# Design review: an antibody Fv against restriction endonuclease subunit S

## The starting interface

The starting design is an antibody Fv directed at restriction endonuclease subunit S from Enterobacteriaceae. All structures and binding outcomes here are computed predictions, not measurements.

Target sequence: MSCRYLKIEDFCSTGSGGTPSRAKPEYYEGGDIPWIKSGDLKDSKIYEANEYITAAGLENSSAKIVEKDSILIAMYGATVGRLAILGINAATNQAICNIRPEKTIAD

Starting design: VH: QVQLVQSGAEVKKPGASVKVSCKASGYTRPTFNTEWVRQAPRQGLEWMGEIQPLLGTARLNQKFKDRVTMTRDTSTSTVYMELSSLRSEDTAVYYCARDNSRKYEMYWGQGTLVTVSS VL: DIVMTQTPLSLSVTPGQPASISCRSSQSLDLLFGVNLLYWYLHKPGQPPQLLIYEASNRASGVPDRFSGSGSGTDFTLKISRVEAEDVGVYYCMQRLRYNATFGGGTKVEIK

Modelled complex:
């Protein structure tokens, strides 16, 4: 199999995020967990989020922490195909796919 | 201002374990990693691993993964590194470090000397 | 593991003169967009290490502008435009691209 044409899952781990319920203010108010949405992806490295969630918000949603230096891809909407590199550990919304290379593959 | 304070120097015999603490004072965000680096006498720096304090998940240098454990206590803002089955080559100064800003504003502990001798 | 090779092993520099340190990695450190996960540290005796340069070319907070980093892929350089007495210590490059982060062997910088 040529490494130039491998499926993403063949050399990377992937996942998607979630959105904590907006009806529950305790999922957002006072939060200090960065939460990245597809509109935040600007083909650059992200060091700070525009919105934050609480530990309760993280625990009670499909949002999951994505490691620093993961690649983010917008999967839907006006920003589809936009990329970013996470410069911080952060959660992501459901419109973002995350990719982390797990194999040694030369570009 | 963030300050990292490590536990004091320790003297251990081969085969024992050591647990070094790294306590943060001042505000830190829970999603920033704490990493551990060591330096043996007259040698270079060596990366031990890192822990994400929010989830308690760690990435450990595979050289040490069976002997090193990293944990945290969020109520005290403290991270721990435990190294088991100590050998004389584990004699080193162990440092914790944390990036607490978007521009790599790094904070370092003062270092902890661990001496392993029979 | 990615092997990081530094040259020279030591430098003796006249104050006010430039210094240059090379770091070569066994694999490319480019993640995406030309972002290279290469870092430079200074370790002075009796002090913790300090970060000088992150992602090959960016100065960390509080680092004087006489320090600069450059390079991409497998070849990286740290330059000090005018060496001062406070710059004495051992300089290390380090990669974070792969699971095990690894340091170079170090370059000792001294004042003549």
């Amino acid at each position: 199999m040529s490494c130039r044409y491998l499926k993403i899952e063949d050399f990377c781990s992937t996942g998607s995020g979630g959105t904590p319920s907006r009806a529950k203010p305790e999922y957002y108010e006072g939060g200090d967990i960065p939460w990245i949405k597809s509109g935040d992806l600007k083909d650059s490295k992200i060091y700070e989020a525009n919105e934050y969630i609480t530990a309760a918000g993280l625990e009670n949603s499909s949002a999951k922490i994505v490691e620093k230096d993961s690649i983010l891809i917008a999967m839907y909407g006006a920003t589809v195909g936009r990329l970013a590199i996470l410069g911080i550990n952060a959660a992501t919304n459901q419109a973002i796919c995350n990719i982390r290379p797990e194999k040694t593959i030369a570009d | 201002q963030v300050q990292l304070v490590q536990s004091g120097a320790e003297v251990k015999k081969p085969g024992a374990s050591v647990k070094v603490s790294c306590k943060a004072s001042g505000y830190t965000r829970p999603t920033f990693n704490t990493e551990w680096v060591r330096q043996a006498p007259r040698q270079g720096l060596e990366w031990m691993g890192e822990i994400q304090p929010l989830l308690g998940t760690a990435r450990l240098n595979q050289k040490f993964k069976d002997r090193v454990t990293m944990t945290r206590d969020t109520s005290t803002s403290t991270v721990y590194m435990e190294l088991s089955s100590l050998r004389s080559e584990d004699t080193a100064v162990y440092y914790c470090a944390r990036d607490n800003s978007r521009k790599y504003e790094m904070y370092w502990g003062q270092g902890t000397l661990v001496t392993v001798s029979s | 593991d990615i092997v990081m090779t530094q040259t020279p092993l030591s430098l003796s520099v006249t104050p006010g003169q430039p210094a240059s340190i090379s770091c070569r990695s066994s694999q490319s450190l480019d993640l995406l967009f030309g972002v290279n996960l290469l870092y430079w540290y200074l370790h002075k005796p009796g002090q913790p290490p300090q970060l000088l340069i992150y992602e090959a070319s960016n100065r960390a907070s509080g680092v004087p502008d006489r320090f600069s980093g450059s390079g991409s892929g497998t070849d990286f350089t740290l330059k000090i435009s005018r060496v001062e007495a406070e710059d004495v210590g051992v300089y290390y490059c380090m990669q974070r691209l792969r699971y095990n982060a690894t340091f170079g062997g170090g370059t000792k910088v001294e004042i003549k």

Binder residues carry H: or L: for the heavy or light chain, and target residues have no prefix. Numbering is sequential along each chain rather than by an antibody scheme.

In CDR-L1, L:L31, L:L32, L:F33 and L:V35 gather around I85, part of a hydrophobic strand surface with I71 and L83. Nearby, L:E55 forms a salt bridge with K45. The heavy chain covers I33, P34, I65 and N89 with its first two loops, while CDR-H3 reaches Y47, E48 and K68.

## The light-chain face and the rim

The first variant is H:R59→F/L:L31→K/L:E55→W. In the start, H:R59 lies near the like-charged R100, L:L31 rests on D69 and I85, and L:E55 bonds with K45 and Y47. Predicted binding verdict: greatly worsened, so the start remains the current lead. No reliable pose emerges, though a charge placed against I85 and a lost salt bridge are plausible causes.

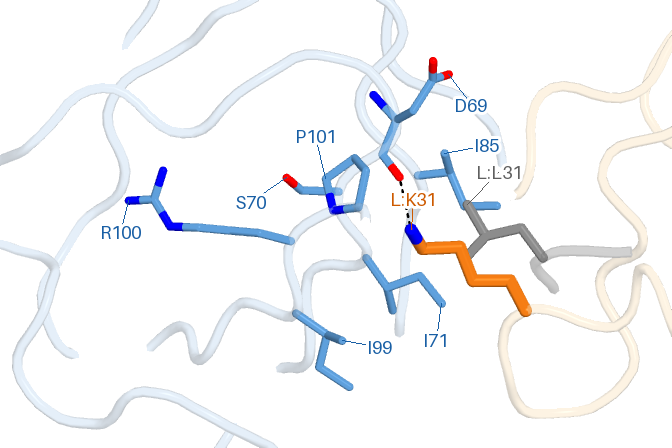
L:L31→K near D69, I71 and I85, with the old side chain gray, the new one orange and target residues blue. These views use one predicted model apiece and draw its polar contacts as dashes; the description keeps to bonds found in a majority of the models.

L:F33→L/L:R98→G replaces a ring spanning D43, S44, L83 and I85, and a CDR-L3 arginine that grazes P101, T104 and I105. With this pair, engagement is expected to be roughly preserved, and the lead stays. Leucine keeps only D43, while H:Y27 gains a hydrogen bond to D32. The ring's full reach seems dispensable.

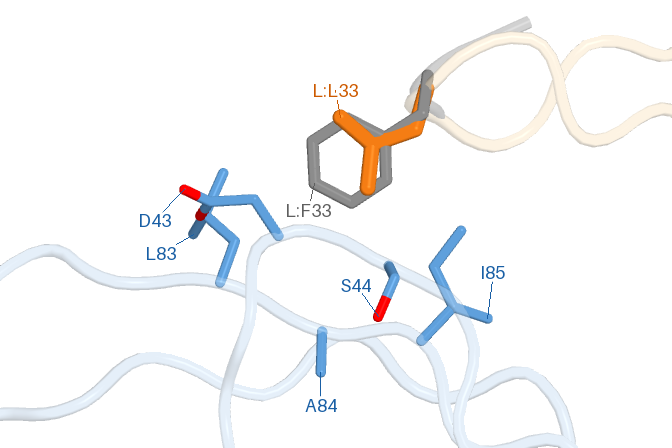
L:F33→L beside D43, S44, L83 and I85.

H:P30→A/L:R96→S changes a CDR-H1 proline lying against D32 and a CDR-L3 arginine with no steady partner. Against the current lead, this variant is predicted to bind tighter, and both substitutions carry forward. Alanine only brushes D32 and serine only brushes D69, so the contacts do not explain the gain.

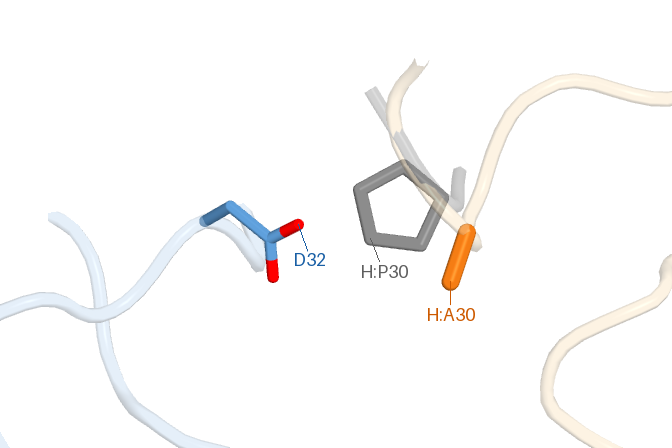
H:P30→A next to D32.

L:E55→Y/L:R98→Y replaces the glutamate bonded to K45 and Y47, and an arginine now hydrogen-bonded to the P101 backbone. The computed verdict is much worse binding, and the pair is dropped. L:Y55 hydrogen-bonds to D69 and L:Y98 meets K103 and I105, but the pose shifts and L:L31 and L:L32 leave I85. The new contacts probably cannot repay the lost salt bridge and hydrophobic cover.

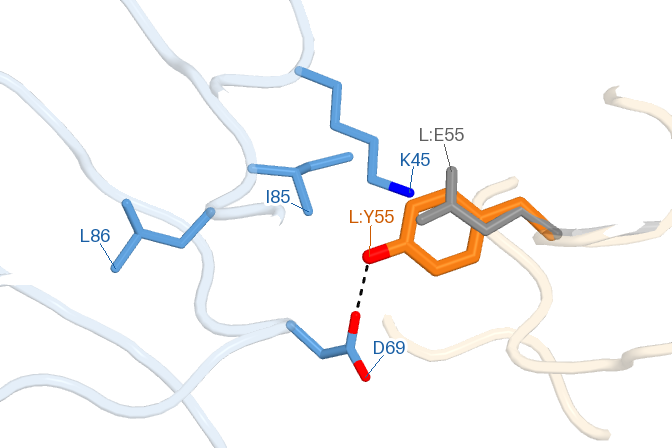
L:E55→Y near K45, D69 and I85, with the old binder laid onto the new pose.

## CDR-H3 and the neighbouring heavy-chain loops

H:D99→E/H:R102→N/H:Y104→H alters CDR-H3 residues that respectively pair with K68, pair with E48 and lean on Y47. If the binder takes these on, its predicted engagement is enhanced, making this the current lead. H:E99 keeps the salt bridge, H:H104 stays on Y47, and H:N102 hydrogen-bonds to E48 and the Y47 backbone. The longer acid may reach K68 more comfortably, but no substitution is isolated.

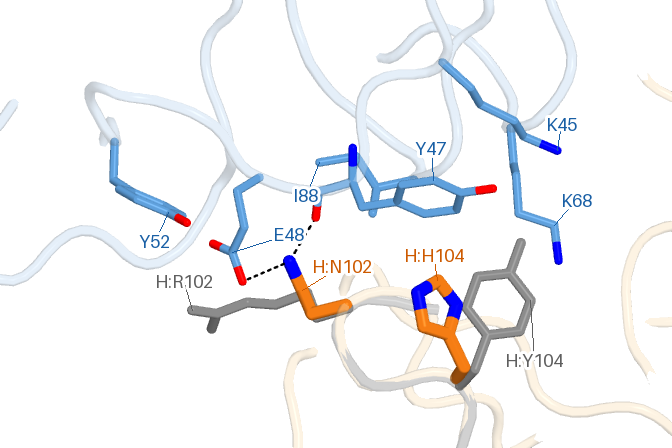
H:R102→N/H:Y104→H among Y47, E48, K68 and I88.

In H:L54→Y/L:Q27→Y/L:V35→L/L:R98→I, the outgoing leucine covers I33 and I65 and the valine covers I85, while the other two make little contact. The variant is modelled to bind far more weakly than the lead. H:Y54 trades I65 for A55 and L58, L:L35 adds K45, and L:Y27 and L:I98 reach I105. L:L31 loses D69 and I71, suggesting that added bulk disturbs a close fit.

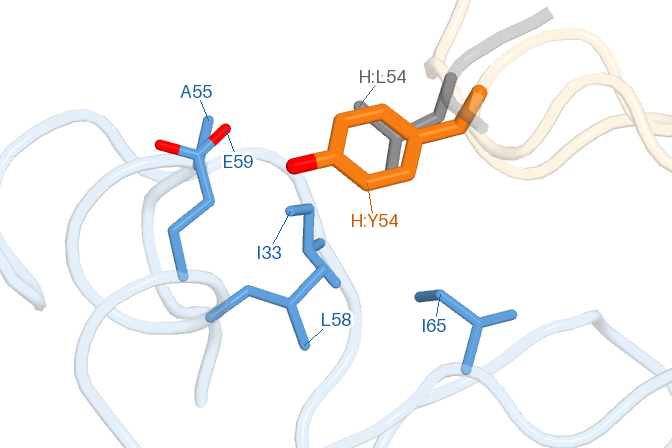
H:L54→Y near I33, A55, L58 and I65.

Next comes H:A30→P/H:Q52→M/H:N102→G/H:H104→Y. Beforehand, alanine skims D32, glutamine skims I65 and N89, asparagine bonds with Y47 and E48, and histidine rests on Y47. Predicted binding verdict: improved, and all four enter the current lead. Proline settles on D32, methionine lies against I65 and N89, and tyrosine hydrogen-bonds to K68. Glycine gives up the asparagine's bonds, but CDR-H1 gains contact with P34 and I88. Broader nonpolar contact may account for the joint gain.

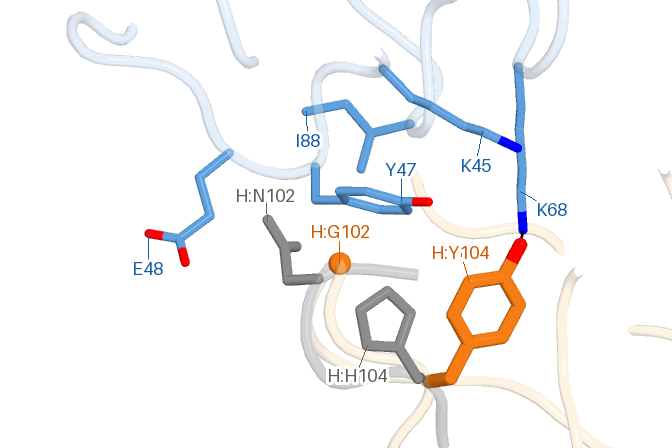
H:N102→G/H:H104→Y beside Y47, E48, K68 and I88.

H:F32→D/H:E99→D/H:M106→Y/L:N100→P changes a ring on I88, the acid paired with K68, and two residues without steady contacts. Engagement is predicted to be about preserved, and the lead stands. H:D32 leaves I88, and H:D99 and H:Y106 only graze K68. New contacts from H:R29 to Y52 and from L:F33 to A84 may compensate.

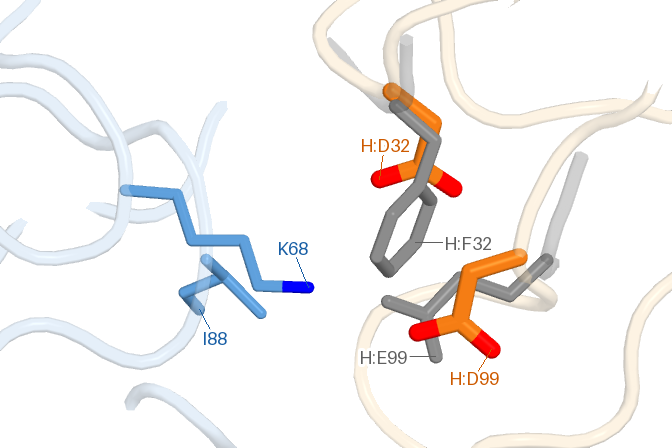
H:E99→D/H:F32→D with K68 and I88.

## CDR-L3 and the E102–K103 loop

L:F33→L/L:Y99→R removes the ring over D43, S44, L83 and I85, along with a tyrosine on K103. Variant and lead are expected to bind about equally, so neither substitution is kept. Leucine holds D43 and S44, and arginine moves to E102. Again, a smaller hydrophobic residue appears adequate in place of L:F33.

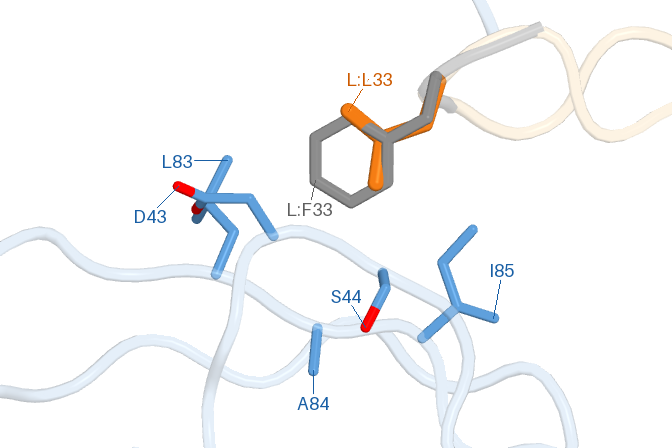
L:F33→L against D43, S44, L83 and I85.

H:P30→S/L:R98→N replaces residues resting on D32 and E102 respectively. The computed binding verdict is essentially steady, leaving the lead unchanged. Both contacts become glancing, and H:R59 exchanges a salt bridge with E67 for a place near the like-charged K103. These rim interactions probably contribute little.

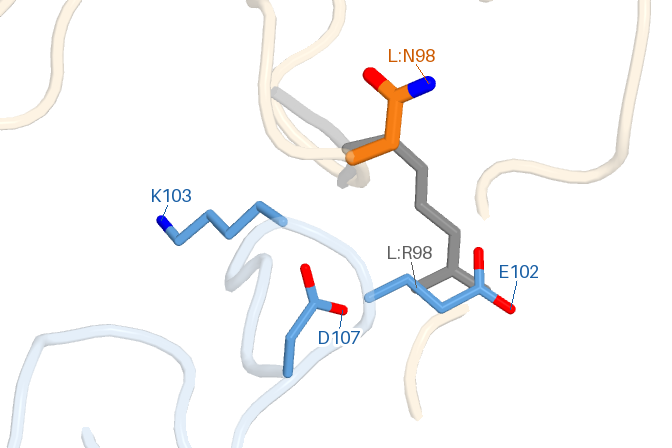
L:R98→N near E102, K103 and D107.

## The I85 patch and its charged border

H:R29→G/L:L32→V/L:F33→Y/L:L37→Y removes an arginine lying across D32, P34 and Y52. It also alters L:L32 on I71 and I85, L:F33 on the stretch from D43 to I85, and L:L37 on D69. With these substitutions, modelled engagement is severely impaired. The tyrosines add hydrogen bonds to D43, K45 and D69, but glycine has no steady contact, valine loses I71 and L:Y33 loses S44 and I85. Polar bonds seem a poor exchange for that packing.

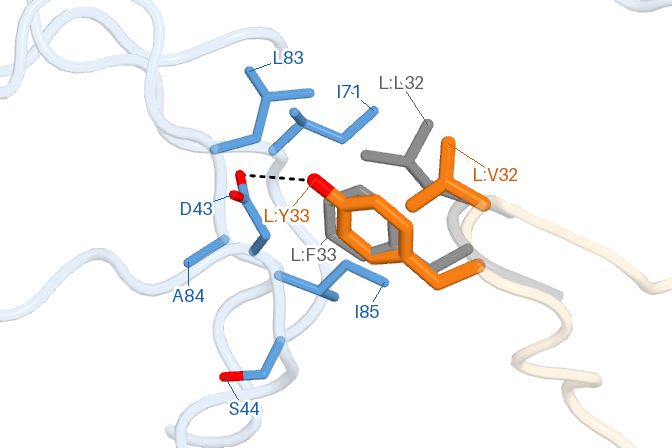
L:F33→Y/L:L32→V near D43, I71, L83 and I85.

H:K103→H/H:Y104→H changes a lysine paired with E48 and a tyrosine hydrogen-bonded to K68. The variant is predicted to bind much like the current lead, which stays. Both bonds disappear and H:H104 turns to Y47, so neither bond looks essential.

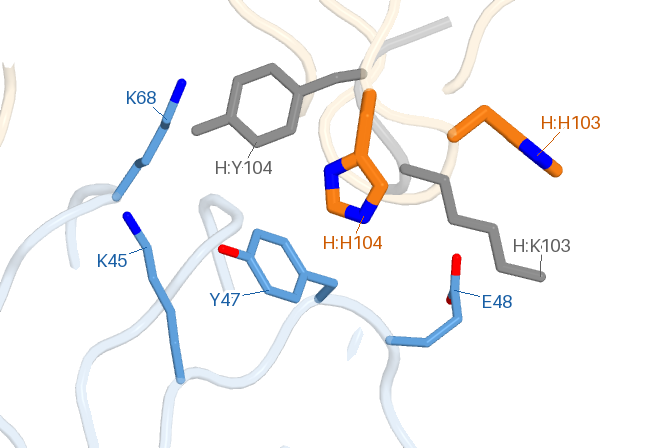
H:K103→H/H:Y104→H beside Y47, E48 and K68.

H:M52→Q/L:L31→R/L:V35→Q/L:E55→S replaces the methionine on I65 and N89, two side chains on I85, and the partner of K45 and Y47. Predicted binding verdict: greatly worsened. The pose is too uncertain to read contacts from. Making the cover of I85 polar while removing the neighbouring acid is a likely cause.

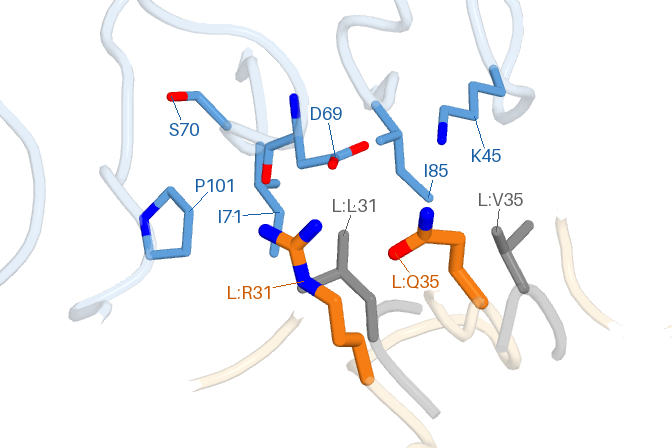
L:L31→R/L:V35→Q near K45, D69, I71 and I85, with the variant laid onto the earlier design's pose.

In L:V35→D/L:Y39→N/L:L97→H/L:Y99→F, the old valine sits on I85 and L:Y99 on K103, while L:Y39 and L:L97 brush D69 and K103 respectively. If the binder adopts this set, engagement is expected to be heavily impaired. Aspartate gains a salt bridge to K45 but leaves I85 and approaches the like-charged D69, and the other three make little contact. Repulsion and lost hydrophobic cover may outweigh the new bridge.

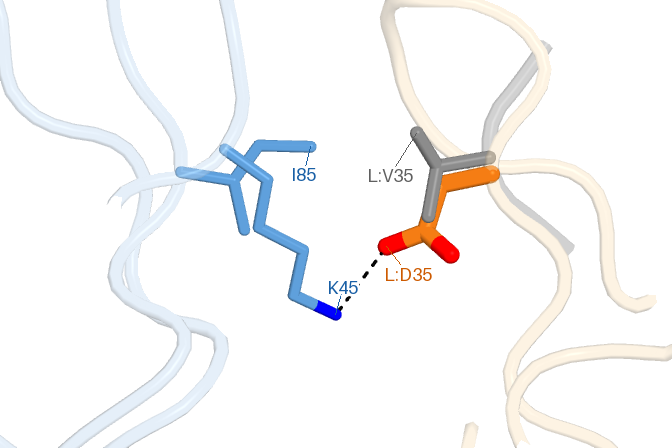
L:V35→D with K45 and I85.

L:F33→Q/L:E55→V exchanges the ring on D43, S44, L83 and I85 and the acid bonded to K45 and Y47. Against the current lead, predicted binding is far weaker. Glutamine merely skims L83, and valine touches K45 without pairing with its charge. Each site probably receives chemistry better suited to the other.

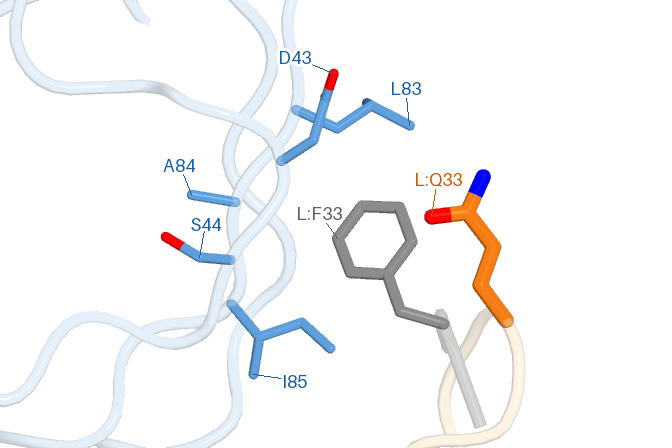
L:F33→Q near D43, S44, L83 and I85.

H:L54→V/H:E99→D/L:F33→K/L:S96→Q alters that same ring, the leucine on I33 and I65, the acid paired with K68, and a serine grazing D69 and K103. Computed binding verdict: worsened, and the lead stays. Valine loses I65, aspartate loses K68, lysine only brushes L83 and glutamine only brushes R100. Since H:E99→D is tolerated in another combination, the hydrophobic losses are the likelier cause.

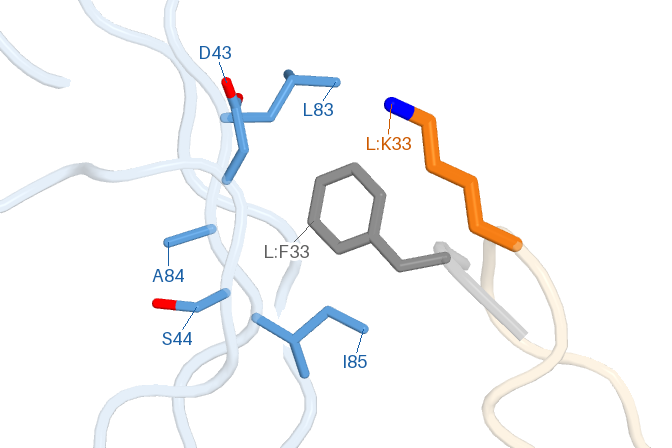
L:F33→K beside D43, S44, L83 and I85.

## The whole interface

The best design overall is the lead formed by H:A30→P/H:Q52→M/H:N102→G/H:H104→Y. Its net difference from the start is H:Q52→M/H:D99→E/H:R102→G/L:R96→S. It is predicted to bind far better than the start, with a confidently modelled interface.

Best design: VH: QVQLVQSGAEVKKPGASVKVSCKASGYTRPTFNTEWVRQAPRQGLEWMGEIMPLLGTARLNQKFKDRVTMTRDTSTSTVYMELSSLRSEDTAVYYCARENSGKYEMYWGQGTLVTVSS VL: DIVMTQTPLSLSVTPGQPASISCRSSQSLDLLFGVNLLYWYLHKPGQPPQLLIYEASNRASGVPDRFSGSGSGTDFTLKISRVEAEDVGVYYCMQSLRYNATFGGGTKVEIK

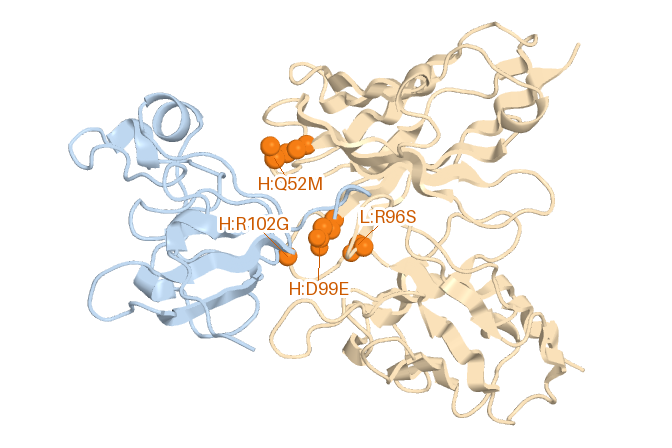
The whole complex, with the target pale blue, the binder pale orange and side chains that differ from the start as orange spheres.

On the light chain, the predictions favor hydrophobic cover of I71, L83 and I85, supplied by L:L31, L:L32, a compact L:V35 and L:F33, for which leucine also serves. They also favor L:E55 opposite K45 and Y47. Every variant replacing L:L31, L:V35 or L:E55 has much weaker predicted binding, although each carries other substitutions too.

On the heavy chain, they favor nonpolar H:M52 and H:L54 around I65 and I33, with CDR-H1 lying along P34 and N89. H:E99 and H:Y104 suit K68, though individual CDR-H3 bonds and the rim contacts with D32 and E102 appear negotiable.

The predictions argue against charged or polar residues over I85, extra bulk at L:V35 or H:L54, and giving up hydrophobic packing to gain a hydrogen bond or salt bridge.